# Mutations in a nanobody against a Gilliamella FeoC domain protein

The target is a transcriptional regulator HTH-type FeoC domain-containing protein from Gilliamella.

Target sequence: MQGDNLASFIIMLVTSIRDYVQLKGRTDLQDIARHFRIPNSATVQMLDFWIKKGCIQQLTIEDNQTACKLNQCKTCAGCNVYQQIVYVWLNK

Starting nanobody (VHH): QLQLVESGGGLVQAGGSMRLSCAASRNVRFYTWGWHRQAPGKQRELVAKIDDYGTRYADSVKGRFTISRDNTKNTVYLQMNSLKVEDTAVYYCAAISDDNDAFYWGQGTQVTVSS

Predicted starting complex, target first:
Amino acid sequence: MQGDNLASFIIMLVTSIRDYVQLKGRTDLQDIARHFRIPNSATVQMLDFWIKKGCIQQLTIEDNQTACKLNQCKTCAGCNVYQQIVYVWLNK
Amino acid sequence: QLQLVESGGGLVQAGGSMRLSCAASRNVRFYTWGWHRQAPGKQRELVAKIDDYGTRYADSVKGRFTISRDNTKNTVYLQMNSLKVEDTAVYYCAAISDDNDAFYWGQGTQVTVSS
């Protein structure tokens, strides 16, 4: 019966992502997504759980070299908004 | 193939002390180490972390547990004092390597605190 519950698998993955961010202290979205081999959008959703719990903070790093911030890019196909997202573990 | 190997677990009376060790099977530098635990029916939690900037502890163990490391032996330690029954769990070490940012877990060691 092991591994039959999709909810258990998702809980383990979400928990493993927390452990990774907690141990690193600070890491970007692409590092997390690459490490766990999941899409950027799914990774953001899983981290939102921990952000709502108040243990992880999402930061957006402004990059003066890109035109995607503030909707200045004609098409965002050439802009990767996920490159600018960083997650920080919140210690009290 | 690199493995983290925990040792030092076992049975101990409440109020007692125990020291856990975790050593890497190869000579690889780790920039952060953690001790985690998982009690029956609970989620795994980080109890102590050590990196190049210092140490941090879970509130439930602060003042009772001390994490330390010996970089020359690629080993991390957890000194556990004033043990309580609620400290009963499987303890896992974890580390992130310098050379490729790889995330490693040990297989765990049982710590049982009897009243």

The site is mostly helical. In the starting complex, binder T32, K49, I96 and F103 gather around target L23, while binder R44 and D101 form salt bridges with target D19 and K24, respectively. Residues are numbered sequentially along each chain, not by an antibody scheme.

All structures and binding effects here are computed predictions, not experimental results. Each mutant is made from and compared with the incumbent, the best design so far.

## R56->M

Binder R56, in CDR2, rests against target N91 and hydrogen-bonds to it. The mutant ranks about the same, and the incumbent stays. Methionine only grazes N91, which suggests that the hydrogen bond contributes little.

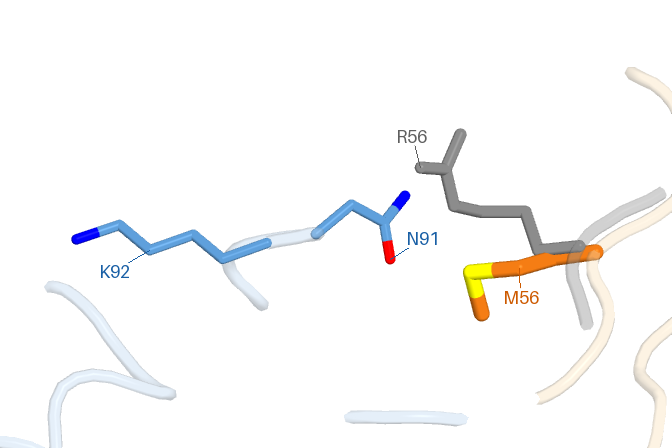
R56->M near target N91 and K92, with the old side chain gray, the new one orange and target residues blue. In every panel, a dashed line is a polar contact in that particular model; the text counts only contacts that most of the models share.

## I96->W

Binder I96, in CDR3, lies against target L23 and K24. Tryptophan is predicted to weaken binding and is not kept. The mutant has no reliable pose, but the indole may be too bulky for this space.

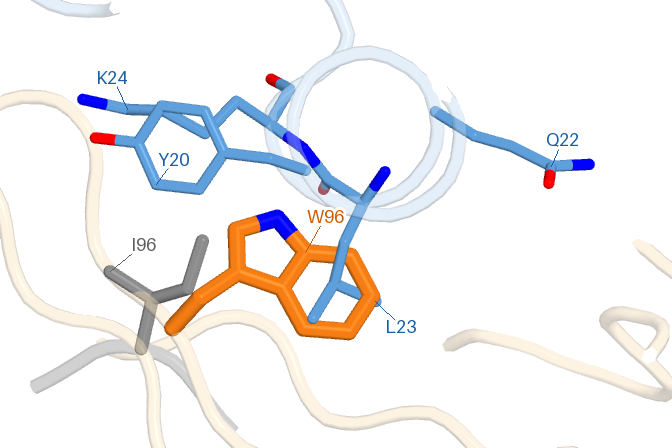
I96->W laid onto the earlier pose, with target Y20, Q22, L23 and K24.

## F103->K

The ring of binder F103, in CDR3, contacts target Y20, L23 and H35. This mutant ranks worse. Its placement is uncertain, though a flexible, charged chain is probably a poor substitute for a ring on this largely nonpolar patch.

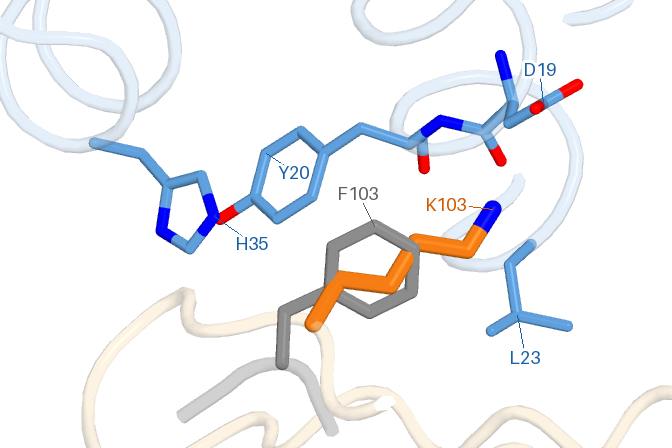
F103->K laid onto the earlier pose, with target D19, Y20, L23 and H35.

## Y31->F and D101->E

Binder Y31, in CDR1, brushes target K24, while binder D101, in CDR3, pairs with that lysine near the like-charged target D31. Together the mutations leave predicted binding about level, and neither is kept. Both new residues reproduce the old contacts, consistent with their similar chemistry.

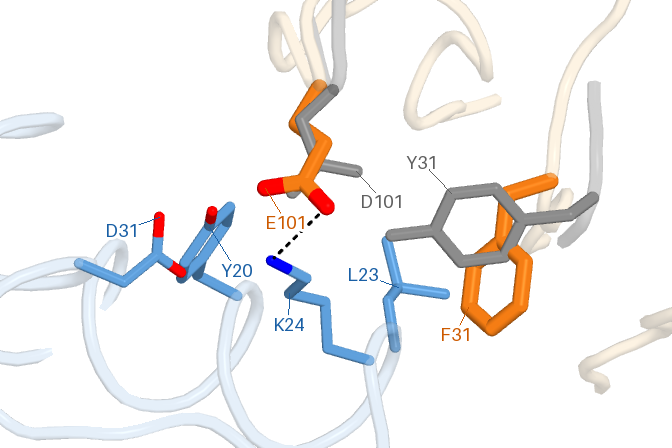
Y31->F and D101->E with target Y20, L23, K24 and D31.

## D101->T and F103->G

Binder D101 supplies the salt bridge to target K24, and binder F103 covers target Y20, L23 and H35. The double mutation is expected to hurt. No dependable pose emerges, and the cost could come from losing the charge, the ring or both.

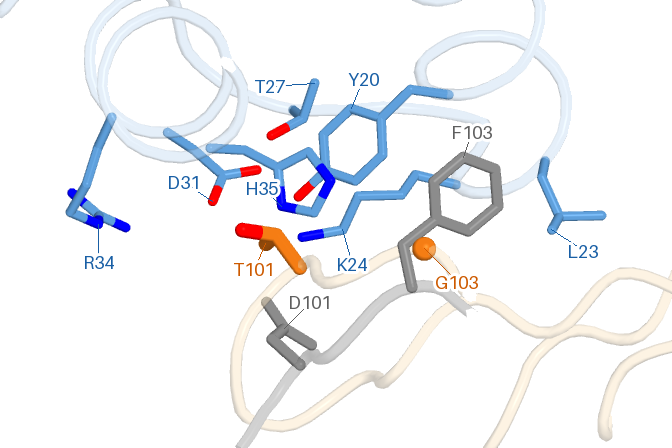
D101->T and F103->G laid onto the earlier pose, with target residues including Y20, L23, K24 and H35.

## A102->G

Binder A102, in CDR3, makes no lasting contact with the target. The mutant ranks better and becomes the incumbent. Glycine touches target H35 only lightly, so contacts do not explain the gain. Added backbone freedom may help the loop settle.

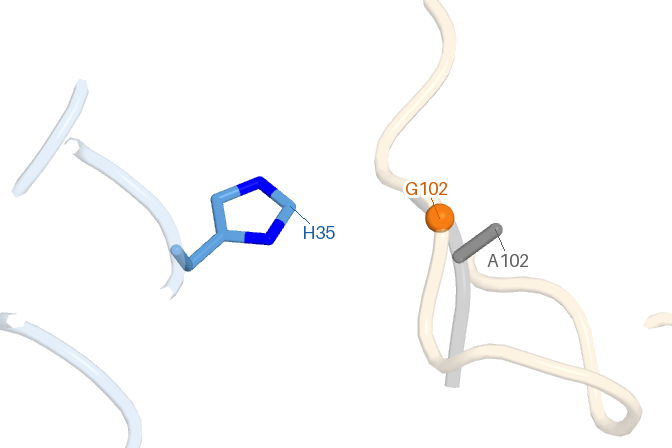
A102->G beside target H35.

## D101->L

In the new incumbent, binder D101 still pairs with target K24 near target D31. Leucine is predicted to weaken binding. The mutant cannot be placed with confidence, but a nonpolar residue plausibly suits this position poorly while it faces the lysine.

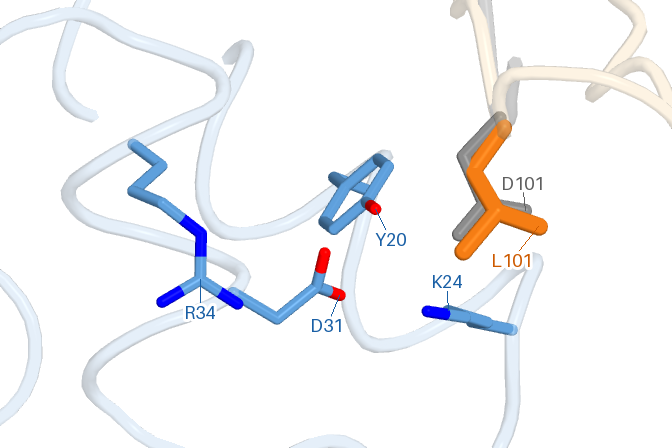
D101->L with target Y20, K24, D31 and R34.

## K49->H

Binder K49, in CDR2, lies along target L23 and hydrogen-bonds to its backbone. Histidine ranks far worse. Although the pose is unresolved, the shorter, mostly neutral ring probably cannot match lysine's reach to the backbone carbonyl.

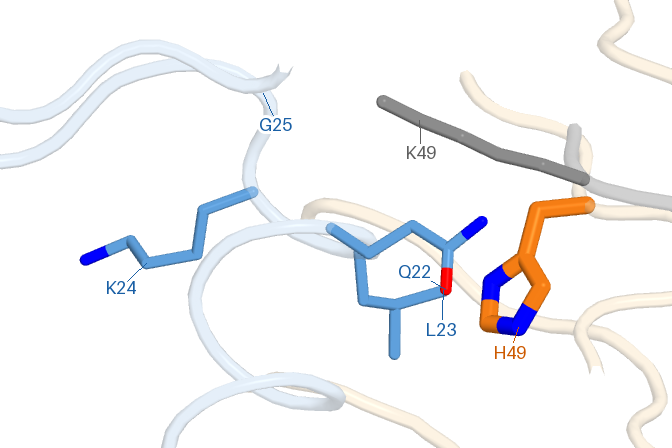
K49->H laid onto the earlier pose, with target Q22, L23, K24 and G25.

## Y31->D

Binder Y31 makes only glancing contact with target K24. Aspartate is predicted to strengthen binding greatly, and it joins G102 in the incumbent.

The new residue has no steady target contact, yet the interface rearranges. Binder K49 gains a hydrogen bond to the target K24 backbone, the backbone of binder S97 bonds to target H35, and binder D98 forms a salt bridge with target K24. Hydrogen bonds from binder T32 to target L23 and from binder R44 to target R18 disappear, as does the packing of binder R56 against target N91. The benefit appears to be indirect, perhaps through a better seating of CDR3.

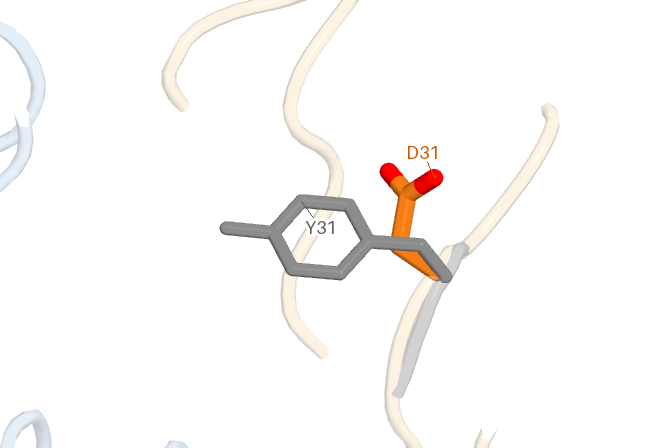
Y31->D with the old binder laid onto the new pose and no target residue close enough to draw.

## T32->V

Binder T32, in CDR1, now touches target L23 without a hydrogen bond. The ranking hardly moves, so threonine stays. The similarly sized valine keeps the contact, suggesting that the hydroxyl is dispensable.

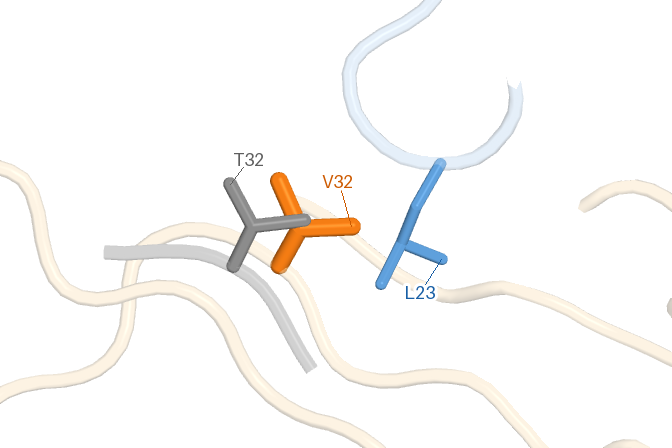
T32->V beside target L23.

## A94->N

Binder A94, at the base of CDR3, just reaches target L23. The mutation is expected to hurt substantially. Asparagine presses more closely on L23, but the backbone hydrogen bond from binder S97 to target H35 is lost. A larger, polar group beside leucine may be poorly solvated and may displace the loop.

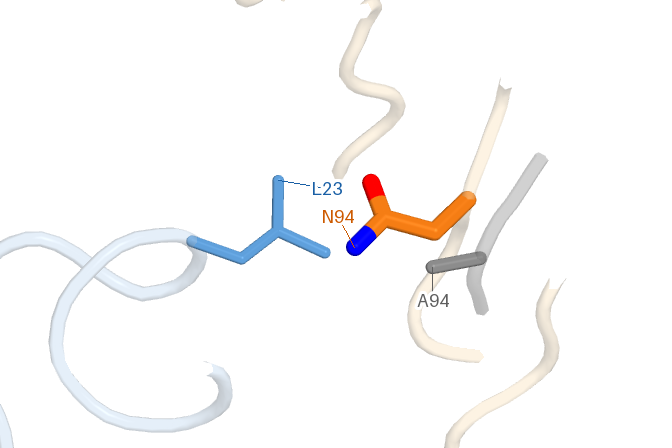
A94->N beside target L23.

## R56->N

Binder R56 now only skims target N91. Predicted binding is essentially unchanged, and arginine stays. Asparagine makes no persistent contact, again suggesting a peripheral position.

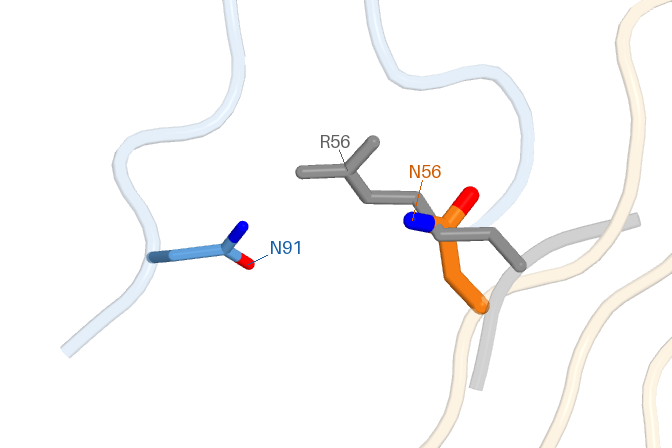
R56->N near target N91.

## D101->E

In the rearranged interface, binder D101 sits against target R34 and H35 and forms a salt bridge with R34. Here glutamate ranks far worse. It retains only a faint contact with H35, and the bonds that binder K49, S97 and D98 gained with Y31->D are lost. Binder N100 instead hydrogen-bonds to target K24 and H35. The longer acid, tolerated in the earlier pose, seems to push the loop out of register in this one.

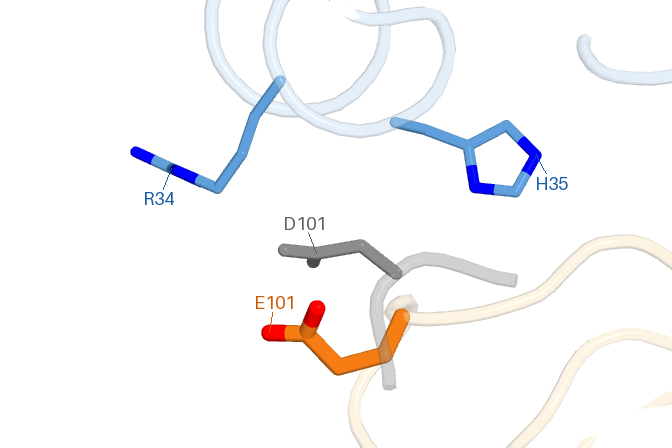
D101->E with target R34 and H35.

## N100->D and D101->L

Binder N100, in CDR3, has no stable target contact, while binder D101 engages target R34 and H35. The pair is predicted to strengthen binding, and both mutations enter the incumbent.

Binder D100 also lacks a steady partner. Leucine keeps the packing against target R34 and H35 without the salt bridge, and binder framework residue L46 gains contact with target L23. Leucine may be acceptable now because it faces different neighbors, and D100 preserves the loop's net charge, but neither mutation can be credited alone.

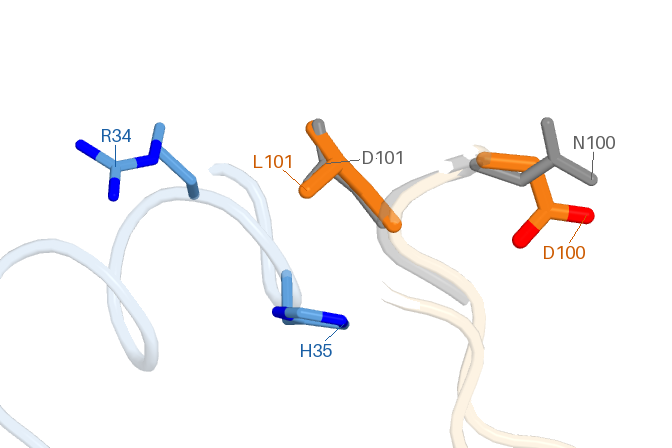
N100->D and D101->L with target R34 and H35.

## T32->Y

Binder T32 rests against target L23. Tyrosine is predicted to weaken binding sharply. No trustworthy pose results, but since valine is tolerated, excess size is the likely cause.

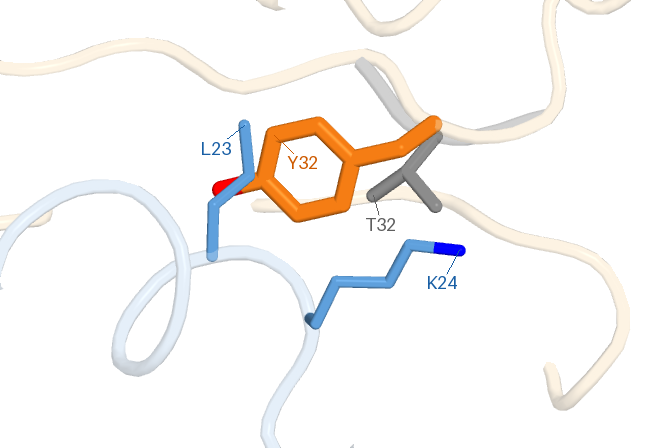
T32->Y laid onto the earlier pose, with target L23 and K24.

## D98->N

Binder D98, in CDR3, forms a salt bridge with target K24 close to the negative charge of target D31. The mutant ranks level with the incumbent and is not adopted. Asparagine hydrogen-bonds to target H35 instead. That bond and the reduced repulsion may offset the lost bridge.

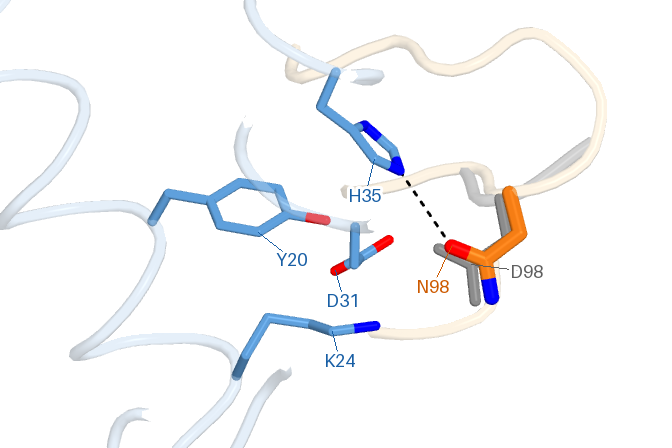
D98->N with target Y20, K24, D31 and H35.

## L101->T

Binder L101 leans on target R34 and H35. Threonine is expected neither to help nor to hurt appreciably, so leucine stays. It keeps both contacts and adds hydrogen bonding to target R37, which may compensate for its smaller nonpolar surface.

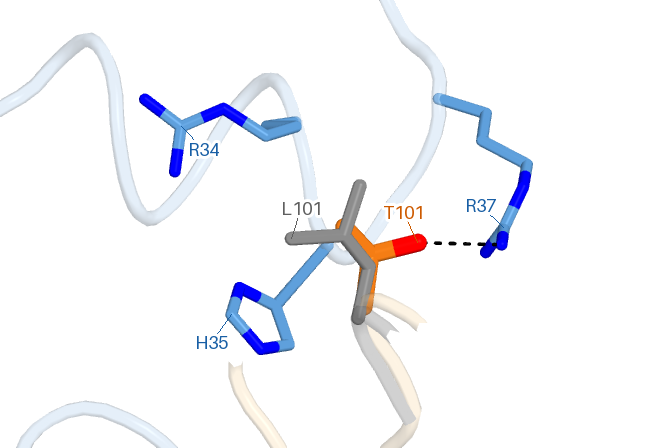
L101->T with target R34, H35 and R37.

## F103->L

Binder F103 now nestles against target D19, Y20 and F36. The leucine mutant ranks far worse. Its pose is uncertain, but the result suggests that hydrophobicity alone cannot replace the broad, flat ring.

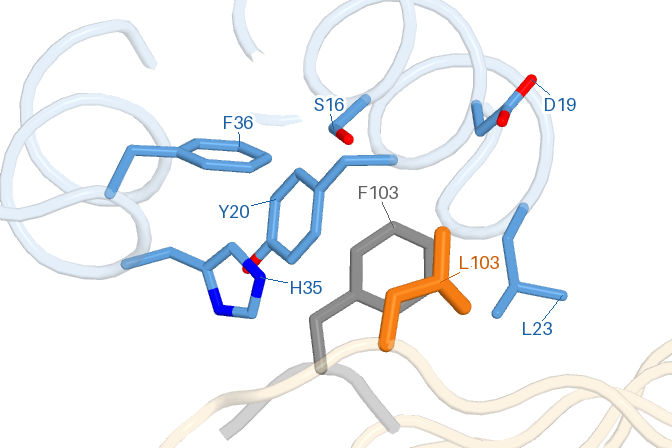
F103->L with target S16, D19, Y20, L23, H35 and F36.

## Y31->D, N100->D, D101->L and A102->G together

The best design carries these four mutations. It ranks far better than the start, and its interface is predicted with confidence.

Final sequence: QLQLVESGGGLVQAGGSMRLSCAASRNVRFDTWGWHRQAPGKQRELVAKIDDYGTRYADSVKGRFTISRDNTKNTVYLQMNSLKVEDTAVYYCAAISDDDLGFYWGQGTQVTVSS

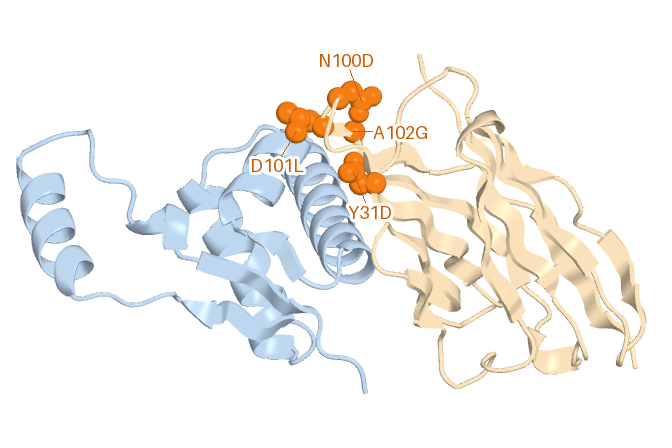
The final complex, with the target pale blue, the binder pale orange and side chains that differ from the start as orange spheres.

## What the target wants from a binder

The predictions favor a close fit around target L23, made by binder T32, L46, K49 and I96. They prefer a compact residue at 32, a lysine at 49 that reaches the target backbone, and isoleucine over tryptophan at 96. Binder F103 supplies an aromatic ring against target Y20 and F36, while framework R44 and W105 meet target D19, although those two are untested.

In the binder's loops, aspartate at 31 and glycine at 102 are favored despite little direct contact. The preferred pose bonds the binder S97 backbone to target H35. In that pose, with D100 present, leucine or threonine at 101 fits against target R34 and H35, and position 98 accepts aspartate or asparagine. Position 56 appears permissive.

The predictions disfavor large aromatics at binder 32 and 96, histidine at 49, asparagine at 94, loss of the ring at 103, and glutamate at 101 once that position lies against target R34 and H35.